Mutating a minibinder against a dioxygenase ferredoxin subunit

Target sequence: MADIDTWIVACSTDDLDPGSGLKIAGTCPPIAVFNVEGEYFAIDDTCSHAEYSLSEGYVDGDTVECELHFATFSVRTGEALTAPATDPVGTYPVRLEDGHIHVAAAQRCVIARSRI

Starting binder, 81 residues: SNLSDAEIIAILRVLYERYKKAKSEREKAELSREMEVYLRQYIERHRDYRERYYRLLRRRAHNEEDRRKVLRFMVRKVARQ

A model of the two together, with the target as the first chain:
């Protein structure tokens, strides 16, 4: 399958502080990137328990807490670490190139748009 | 005197950027105290931010290091507006 061969530019490393996350513009499903002490990880932005953005959640080390019901996930592996979440979130390959963070993602849903 | 929301946000942006560049724990501690002064003024007028801040403190802040992490998270949220 060739659906991982598309690298998109997520952001500059200057845009993503250590200990924070950022939602990538224009991906479907939405993807979040996190900076864990200079290492970068990408996971689905939508909490598997409820429709809430993980990039807006509190980050502690390599875990992120969904703000709605406080489920936690590993940003490294996407695994659900605490209740009420039981299902993992997806993960995506990340690379750094010329001070920019790139994520390998395939379009997984239809975004309403006039230019396709 | 009372600062406007826009003035508080601008101050927090400057303090947060200085915190990221600080080299000593003493400078970081002083900047954290300054950020907290302005964050408290902001959250006093913004119930959703106030509730989020105190919830995170209760759930996550078990020592001074944790408390500073929560503070920086909230400051970043306000400063990005």
């Amino acid at each position: 399958m060739a659906d991982i061969d598309t690298w998109i530019v997520a952001c500059s490393t200057d845009d993503l502080d250590p200990g924070s996350g950022l939602k990538i513009a224009g991906t479907c499903p939405p993807i979040a990137v996190f900076n864990v002490e200079g290492e970068y990880f990408a996971i689905d932005d939508t909490c598997s328990h409820a429709e809430y953005s993980l990039s807006e959640g509190y980050v502690d080390g390599d875990t992120v807490e969904c703000e709605l019901h406080f489920a936690t996930f590993s940003v490294r592996t996407g695994e659900a670490l605490t209740a009420p979440a039981t299902d993992p979130v997806g993960t995506y390959p990340v690379r750094l190139e010329d001070g920019h963070i790139h994520v390998a993602a395939a379009q997984r849903c239809v975004i309403a748009r006039s230019r396709i | 005197s009372n600062l406007s929301d826009a003035e508080i946000i601008a101050i927090l942006r400057v303090l947060y950027e200085r915190y990221k560049k600080a080299k000593s724990e003493r400078e970081k501690a002083e900047l954290s105290r300054e950020m907290e002064v302005y964050l408290r003024q902001y959250i006093e007028r913004h119930r959703d931010y106030r509730e989020r801040y105190y919830r995170l403190l209760r759930r996550r802040a078990h020592n001074e290091e944790d408390r500073r992490k929560v503070l920086r998270f909230m400051v970043r949220k306000v400063a990005r507006q």

The target is the ferredoxin subunit of a bifunctional 3-phenylpropionate/cinnamic acid dioxygenase from Actinomycetes. The site is acidic: target Asp17, Glu56, Asp60, Glu65 and Glu67 lie alongside the aromatic Tyr58 and Phe70. The binder meets it with helices 1, 3 and 4.

All structures and outcomes here are computed predictions, untested by experiment. Each mutant is compared with the baseline, the best design so far, which at first is the starting binder.

If L56A and R59Y are introduced into helix 3, predicted binding weakens sharply. In the baseline, binder Leu56 rests against target Tyr58, while binder Arg59 pairs with target Glu65 and lies on Phe70. Alanine offers less nonpolar surface and tyrosine has no charge, but the mutant has no reliable pose to show which matters.

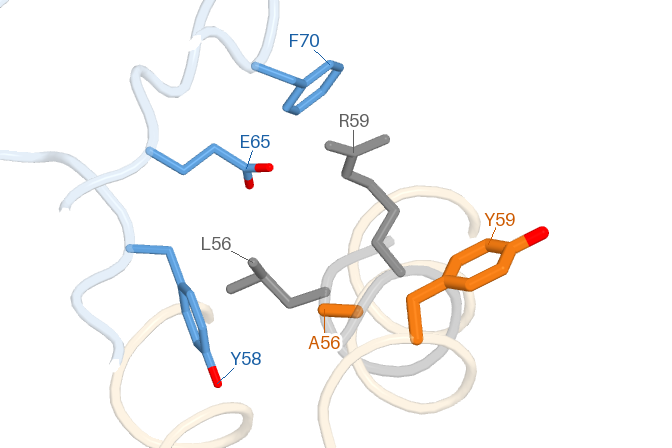
R59Y and L56A near target Tyr58, Glu65 and Phe70, with old side chains gray, new ones orange and target residues blue. In every panel, a dashed line is a polar contact in that particular model; the description keeps to bonds found in a majority of the models.

R52K and F73D versus the baseline: the predicted advantage goes to the baseline. Lysine on helix 3 keeps the arginine's salt bridge to target Glu67 and adds a hydrogen bond to the Glu56 backbone. On helix 4, aspartate still touches target Tyr58 but gives up the phenylalanine's contact with Gly57, and binder Lys77 loses target Glu56. An added acid plausibly suits this acidic surface poorly.

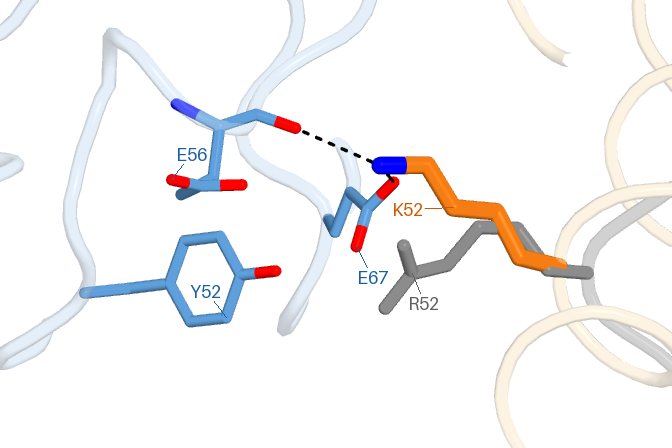
R52K with target Tyr52, Glu56 and Glu67.

The K20R and R55H mutant is predicted to bind about as well as the baseline. Arginine on helix 1 preserves the salt bridge to target Asp17 and reaches the Asp14 backbone. Histidine on helix 3 loses Arg55's contact with target Phe70, while binder Arg76 finds the backbone of target Gly21. Gains and losses may cancel.

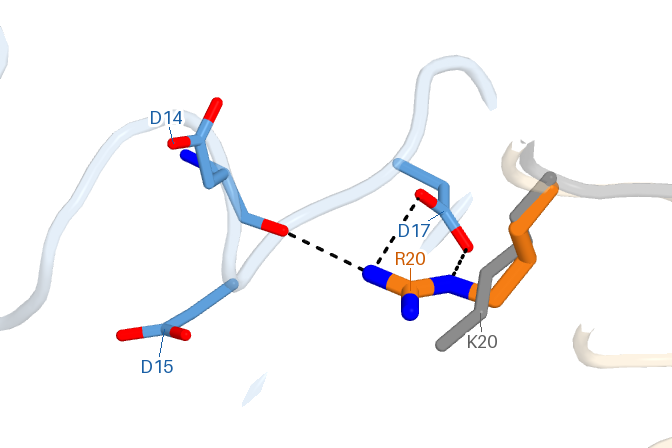
K20R with target Asp14, Asp15 and Asp17, the old binder laid onto the new pose.

With R59A in helix 3 and K77I in helix 4, predicted binding stays about the same. Alanine gives up Arg59's contacts with target Glu65 and Phe70. Isoleucine only grazes target Glu56, where lysine made a salt bridge and a backbone hydrogen bond. Exposed salt bridges often add little because water competes for the charges. This shifts suspicion in the first mutant toward L56A, though tyrosine at 59 could be harmful in itself.

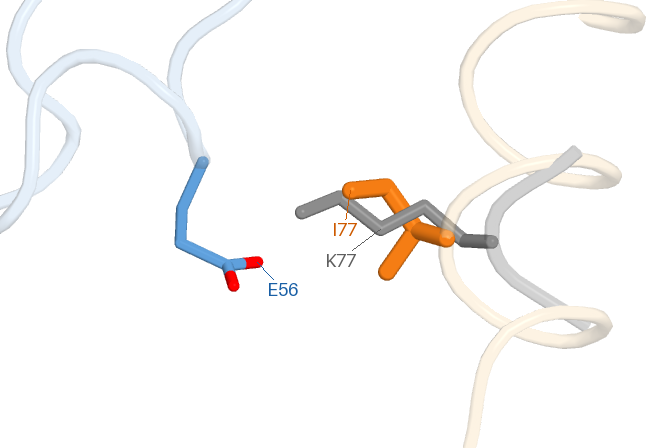
K77I beside target Glu56.

For K20D and F73R against the baseline, the prediction strongly favors the baseline. No dependable pose emerges. Aspartate replaces a binder lysine paired with target Asp17, inviting repulsion, and arginine removes the ring that covers target Gly57 and Tyr58. Either could be responsible.

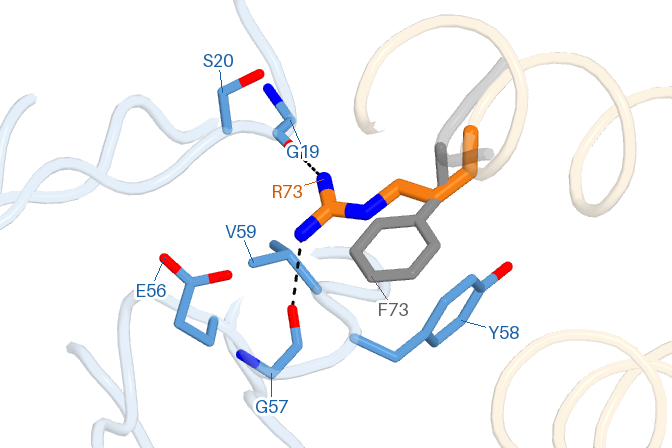
F73R with target Gly19, Ser20, Glu56, Gly57, Tyr58 and Val59.

The Y16L and K20Y mutant is expected to bind much as the baseline does. These helix 1 mutations remove a hydrogen bond and a salt bridge to target Asp17. Leucine hardly reaches that residue, while the new tyrosine lies against it and target Pro18. Binder Arg76 now contacts target Asp17 and Ser20, and binder Arg80 pairs with Asp17, perhaps compensating.

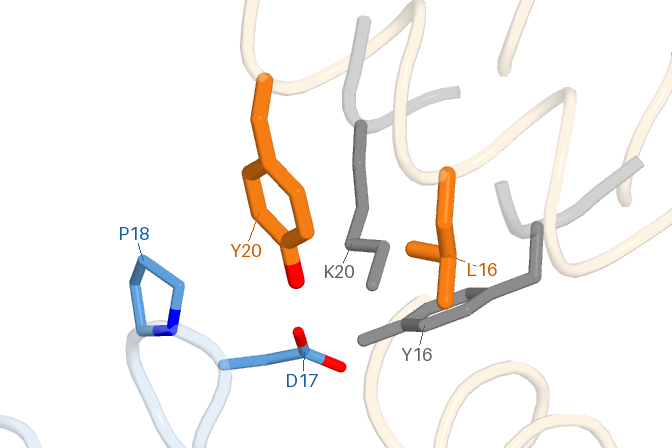
K20Y and Y16L beside target Asp17 and Pro18.

If R60G and F73V are introduced, predicted binding falls steeply. Binder Arg60, on helix 3, lies against target Tyr58 and pairs with Glu65. Glycine removes that side chain and tends to destabilize helices, while valine offers Tyr58 less surface than phenylalanine. The mutant cannot be placed with confidence, so these explanations remain inferences.

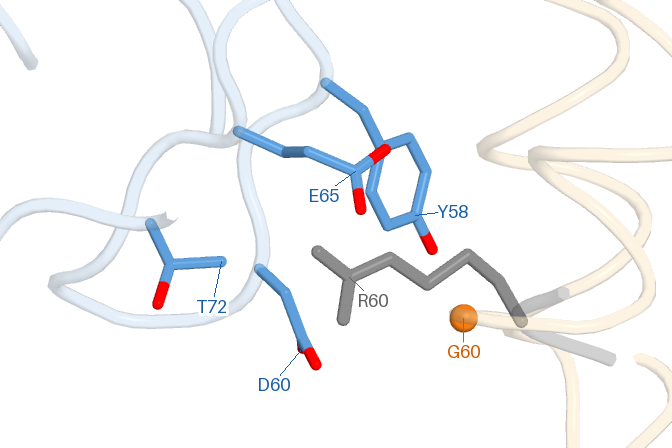
R60G with target Tyr58, Asp60, Glu65 and Thr72.

R60L and K69N versus the baseline: a large predicted advantage to the baseline. Again the pose is uncertain. Neither replacement can form a salt bridge, as binder Arg60 does with target Glu65 and binder Lys69, on helix 4, does with target Asp60. Losing both charges together may be too costly.

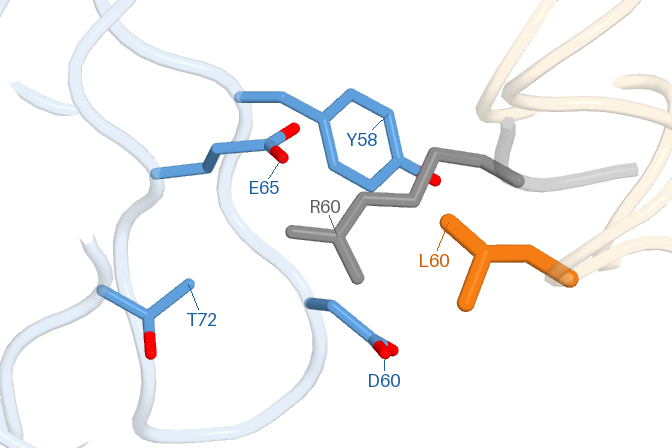
R60L with target Tyr58, Asp60, Glu65 and Thr72.

The F73W and K77R mutant is expected to match the baseline in binding. Both helix 4 mutations conserve chemistry. Tryptophan still covers target Gly57 and Tyr58 and adds a hydrogen bond to the Gly57 backbone, while arginine holds target Glu56 as lysine did. Binder Arg76 gains a hydrogen bond to target Ser20, and binder Tyr16 loses its own to target Asp17. There seems to be room for a larger ring at 73.

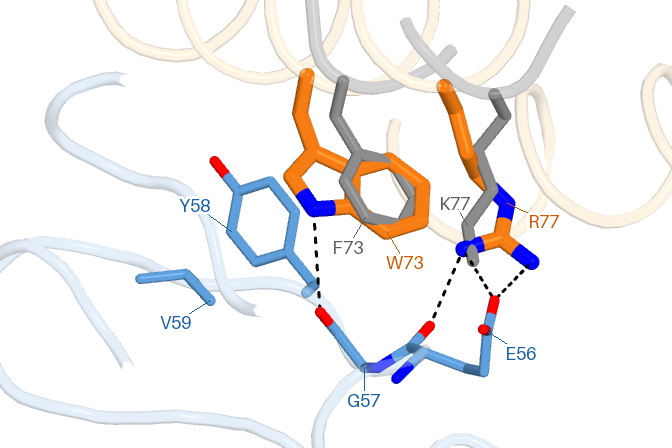
F73W and K77R with target Glu56, Gly57, Tyr58 and Val59.

Introducing R55Y and K69L weakens predicted binding. Tyrosine keeps Arg55's packing against target Phe70. Leucine touches target Tyr58 and Asp60 but cannot replace the lysine's salt bridge to Asp60. Binder Arg52 picks up target Glu65, yet that apparently does not offset removing positive charge beside an acidic site.

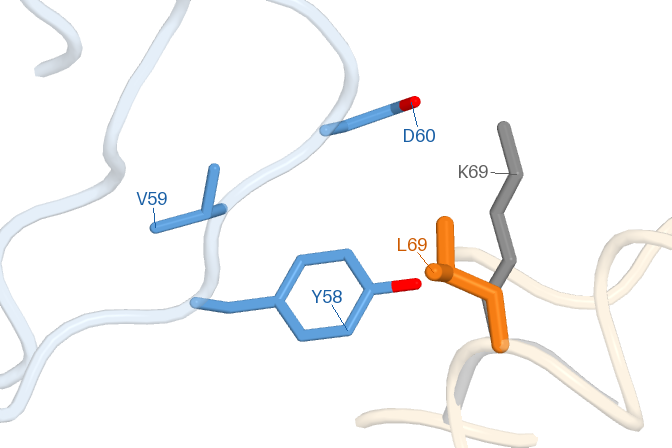
K69L with target Tyr58, Val59 and Asp60.

Comparing K69E and R80E with the baseline, predicted binding favors the baseline. These helix 4 charge reversals break the salt bridges to target Asp60 and Glu56, respectively. Binder Glu69 merely brushes target Tyr58, and Glu80 makes no lasting contact, although binder Arg76 gains a hydrogen bond to target Ser20. Repulsion between like charges is a reasonable explanation.

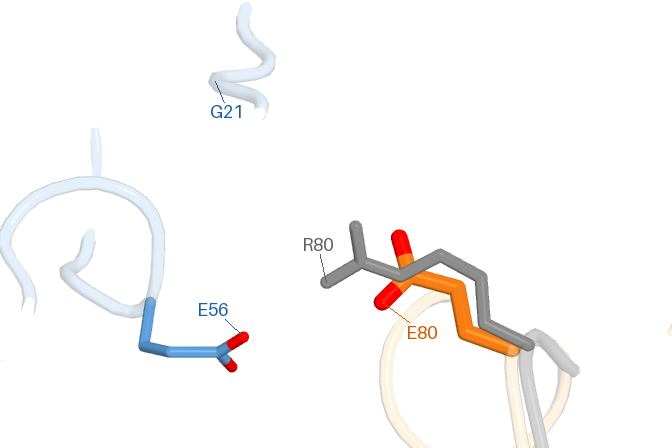
R80E with target Gly21 and Glu56.

The R60Y and R80K mutant is predicted to bind far less avidly than the baseline. Tyrosine gives up the charge that binder Arg60 presents to target Glu65, and lysine shortens binder Arg80's reach toward target Glu56. Without a trustworthy pose, we cannot assign the loss to either.

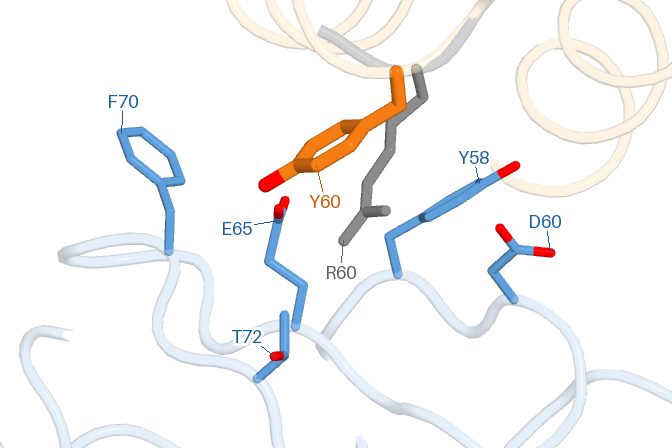
R60Y with target Tyr58, Asp60, Glu65, Phe70 and Thr72, the mutant laid onto the earlier design's pose.

If K69R and F73H are introduced into helix 4, predicted binding improves. Arginine retains the salt bridge to target Asp60 and also packs against Asp60 and Tyr58, as its broad, flat end allows. Histidine keeps a ring on target Tyr58, though it loses Gly57. The extra packing may explain the gain, but neither mutation is tested alone. Both carry forward into the new baseline.

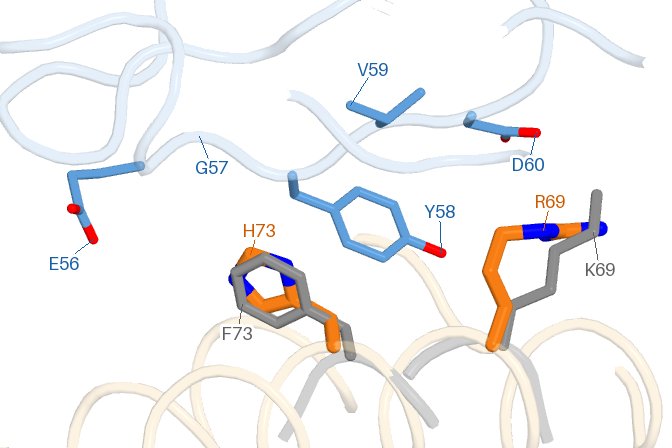
F73H and K69R with target Glu56, Gly57, Tyr58, Val59 and Asp60.

R52Q and R60Y versus this baseline: the baseline is predicted to be far ahead. Binder Arg52 pairs with target Glu67, and binder Arg60 now bridges target Asp60 and Glu65 while resting on Tyr58. The mutations neutralize both helix 3 positions, which may be why no convincing pose is found.

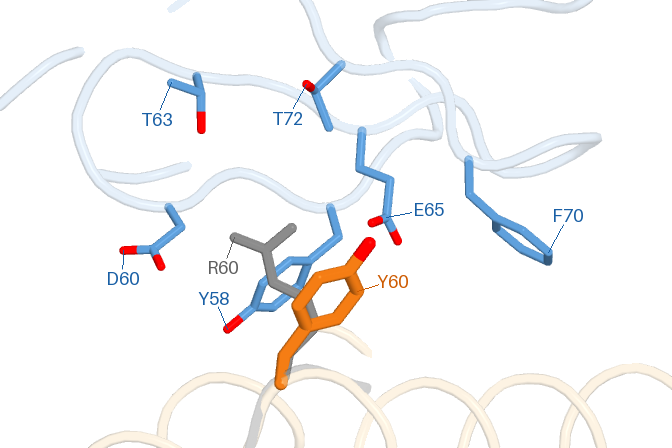
R60Y with target Tyr58, Asp60, Thr63, Glu65, Phe70 and Thr72, the mutant laid onto the earlier design's pose.

The R55Y and R60M mutant is predicted to bind less avidly than the baseline. Tyrosine stays on target Phe70 and adds packing and a hydrogen bond to Glu65. Methionine keeps target Tyr58 but offers no polar partner for Asp60 or Glu65, and binder Arg69 loses its contacts too. New links from binder Arg52 to target Glu65 and binder Arg80 to the target Gly21 backbone apparently fall short.

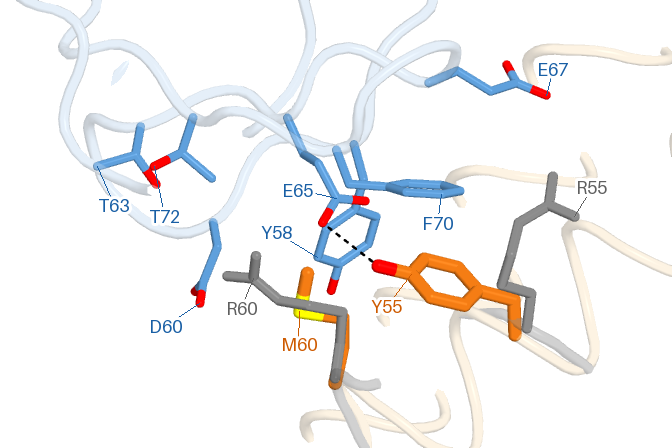
R60M and R55Y with target Tyr58, Asp60, Thr63, Glu65, Glu67, Phe70 and Thr72.

With K21A and R60Y, predicted binding improves. Binder position 21, on helix 1, makes no stable target contact as lysine or alanine. Tyrosine at 60 trades the arginine's salt bridges for packing across target Tyr58, Asp60 and Glu65, plus a hydrogen bond to Glu65. Binder Arg55 now pairs with target Glu65, while binder Arg69 loses Tyr58 and Asp60. Both mutations enter the baseline.

R60Y fares badly in its earlier pairings, so context matters. Keeping binder Arg52 and Arg80 may allow the tyrosine to work, or K21A may help indirectly, since alanine favors helices. The contacts do not settle this.

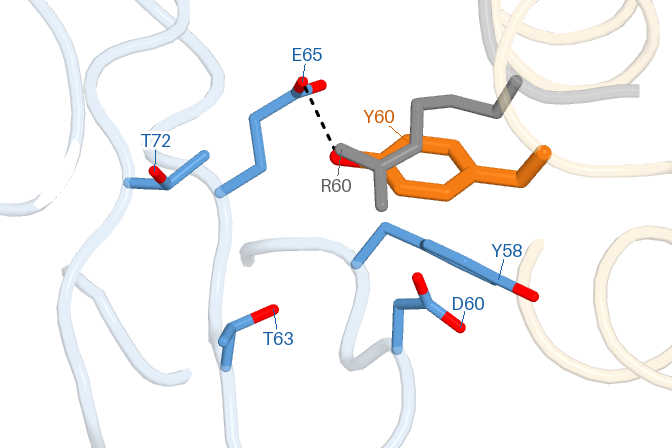
R60Y with target Tyr58, Asp60, Thr63, Glu65 and Thr72.

K20Y and L56F against the updated baseline: a wide predicted margin for the baseline. Tyrosine touches target Asp17 as lysine did. Phenylalanine keeps Leu56's contact with target Tyr58 and reaches Glu67, to which binder His73 now hydrogen bonds. However, binder Tyr16 loses its hydrogen bond to target Asp17, Tyr60 its packing on target Glu65, and Lys77 its salt bridge to target Glu56. Since K20Y is tolerated in an earlier mutant, the likelier cause is the bulky phenylalanine shifting the interface.

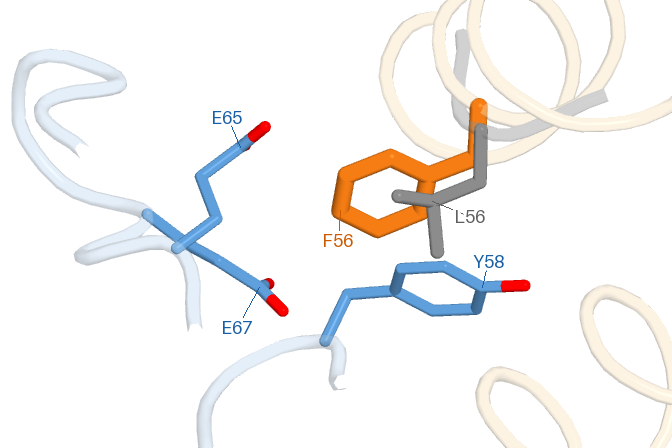
L56F with target Tyr58, Glu65 and Glu67.

The R52Y and R80H mutant is expected to bind much less avidly than the baseline, and its pose is unresolved. Binder Arg80 has no persistent contact in this baseline, whereas binder Arg52 packs and pairs with target Glu67. Losing that charge at 52 is the more direct explanation, though R80H may contribute.

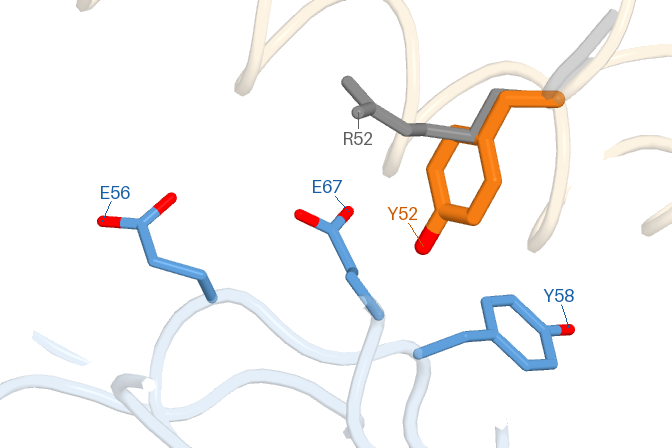
R52Y with target Glu56, Tyr58 and Glu67, the mutant laid onto the earlier design's pose.

The best design overall carries K21A, R60Y, K69R and F73H. It has a confidently modelled interface and is predicted to bind far better than the starting binder.

Final sequence: SNLSDAEIIAILRVLYERYKAAKSEREKAELSREMEVYLRQYIERHRDYRERYYRLLRRYAHNEEDRRRVLRHMVRKVARQ

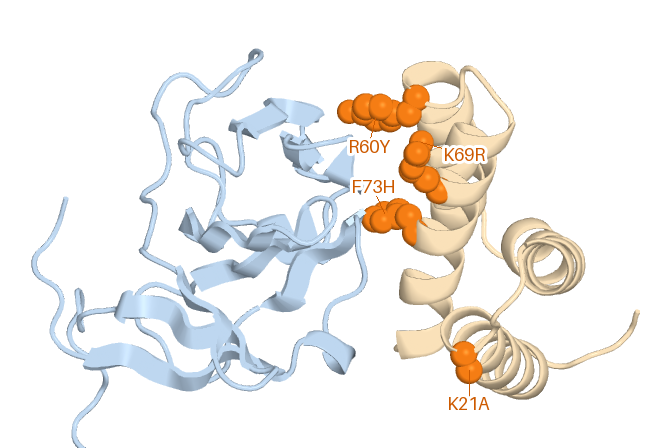
The whole final complex, with the target pale blue, the binder pale orange and side chains that differ from the start as orange spheres.

The predictions favor a binder that surrounds target Tyr58, here with Leu56, Tyr60, Val70 and His73. Binder position 56 appears to suit leucine, since mutants with a smaller or larger residue do much worse. Position 73 favors an aromatic ring. Position 60 favors a large side chain that both packs on Tyr58 and makes a polar contact with target Glu65: arginine or, in a suitable context, tyrosine.

Around this core, the predictions favor positive charge facing the target's acids. Binder Arg52 pairs with target Glu67, Arg55 with target Glu65 and Lys77 with target Glu56 and Glu67. A basic residue is also favored at binder position 69, although its salt bridge is absent from the final model. Binder positions 16, 20, 59 and 77 tolerate some substitutions. Because mutations come in pairs, each preference is provisional, but the changes to avoid are acids facing the site, loss of charge at binder position 52, and smaller, nonaromatic side chains against target Tyr58.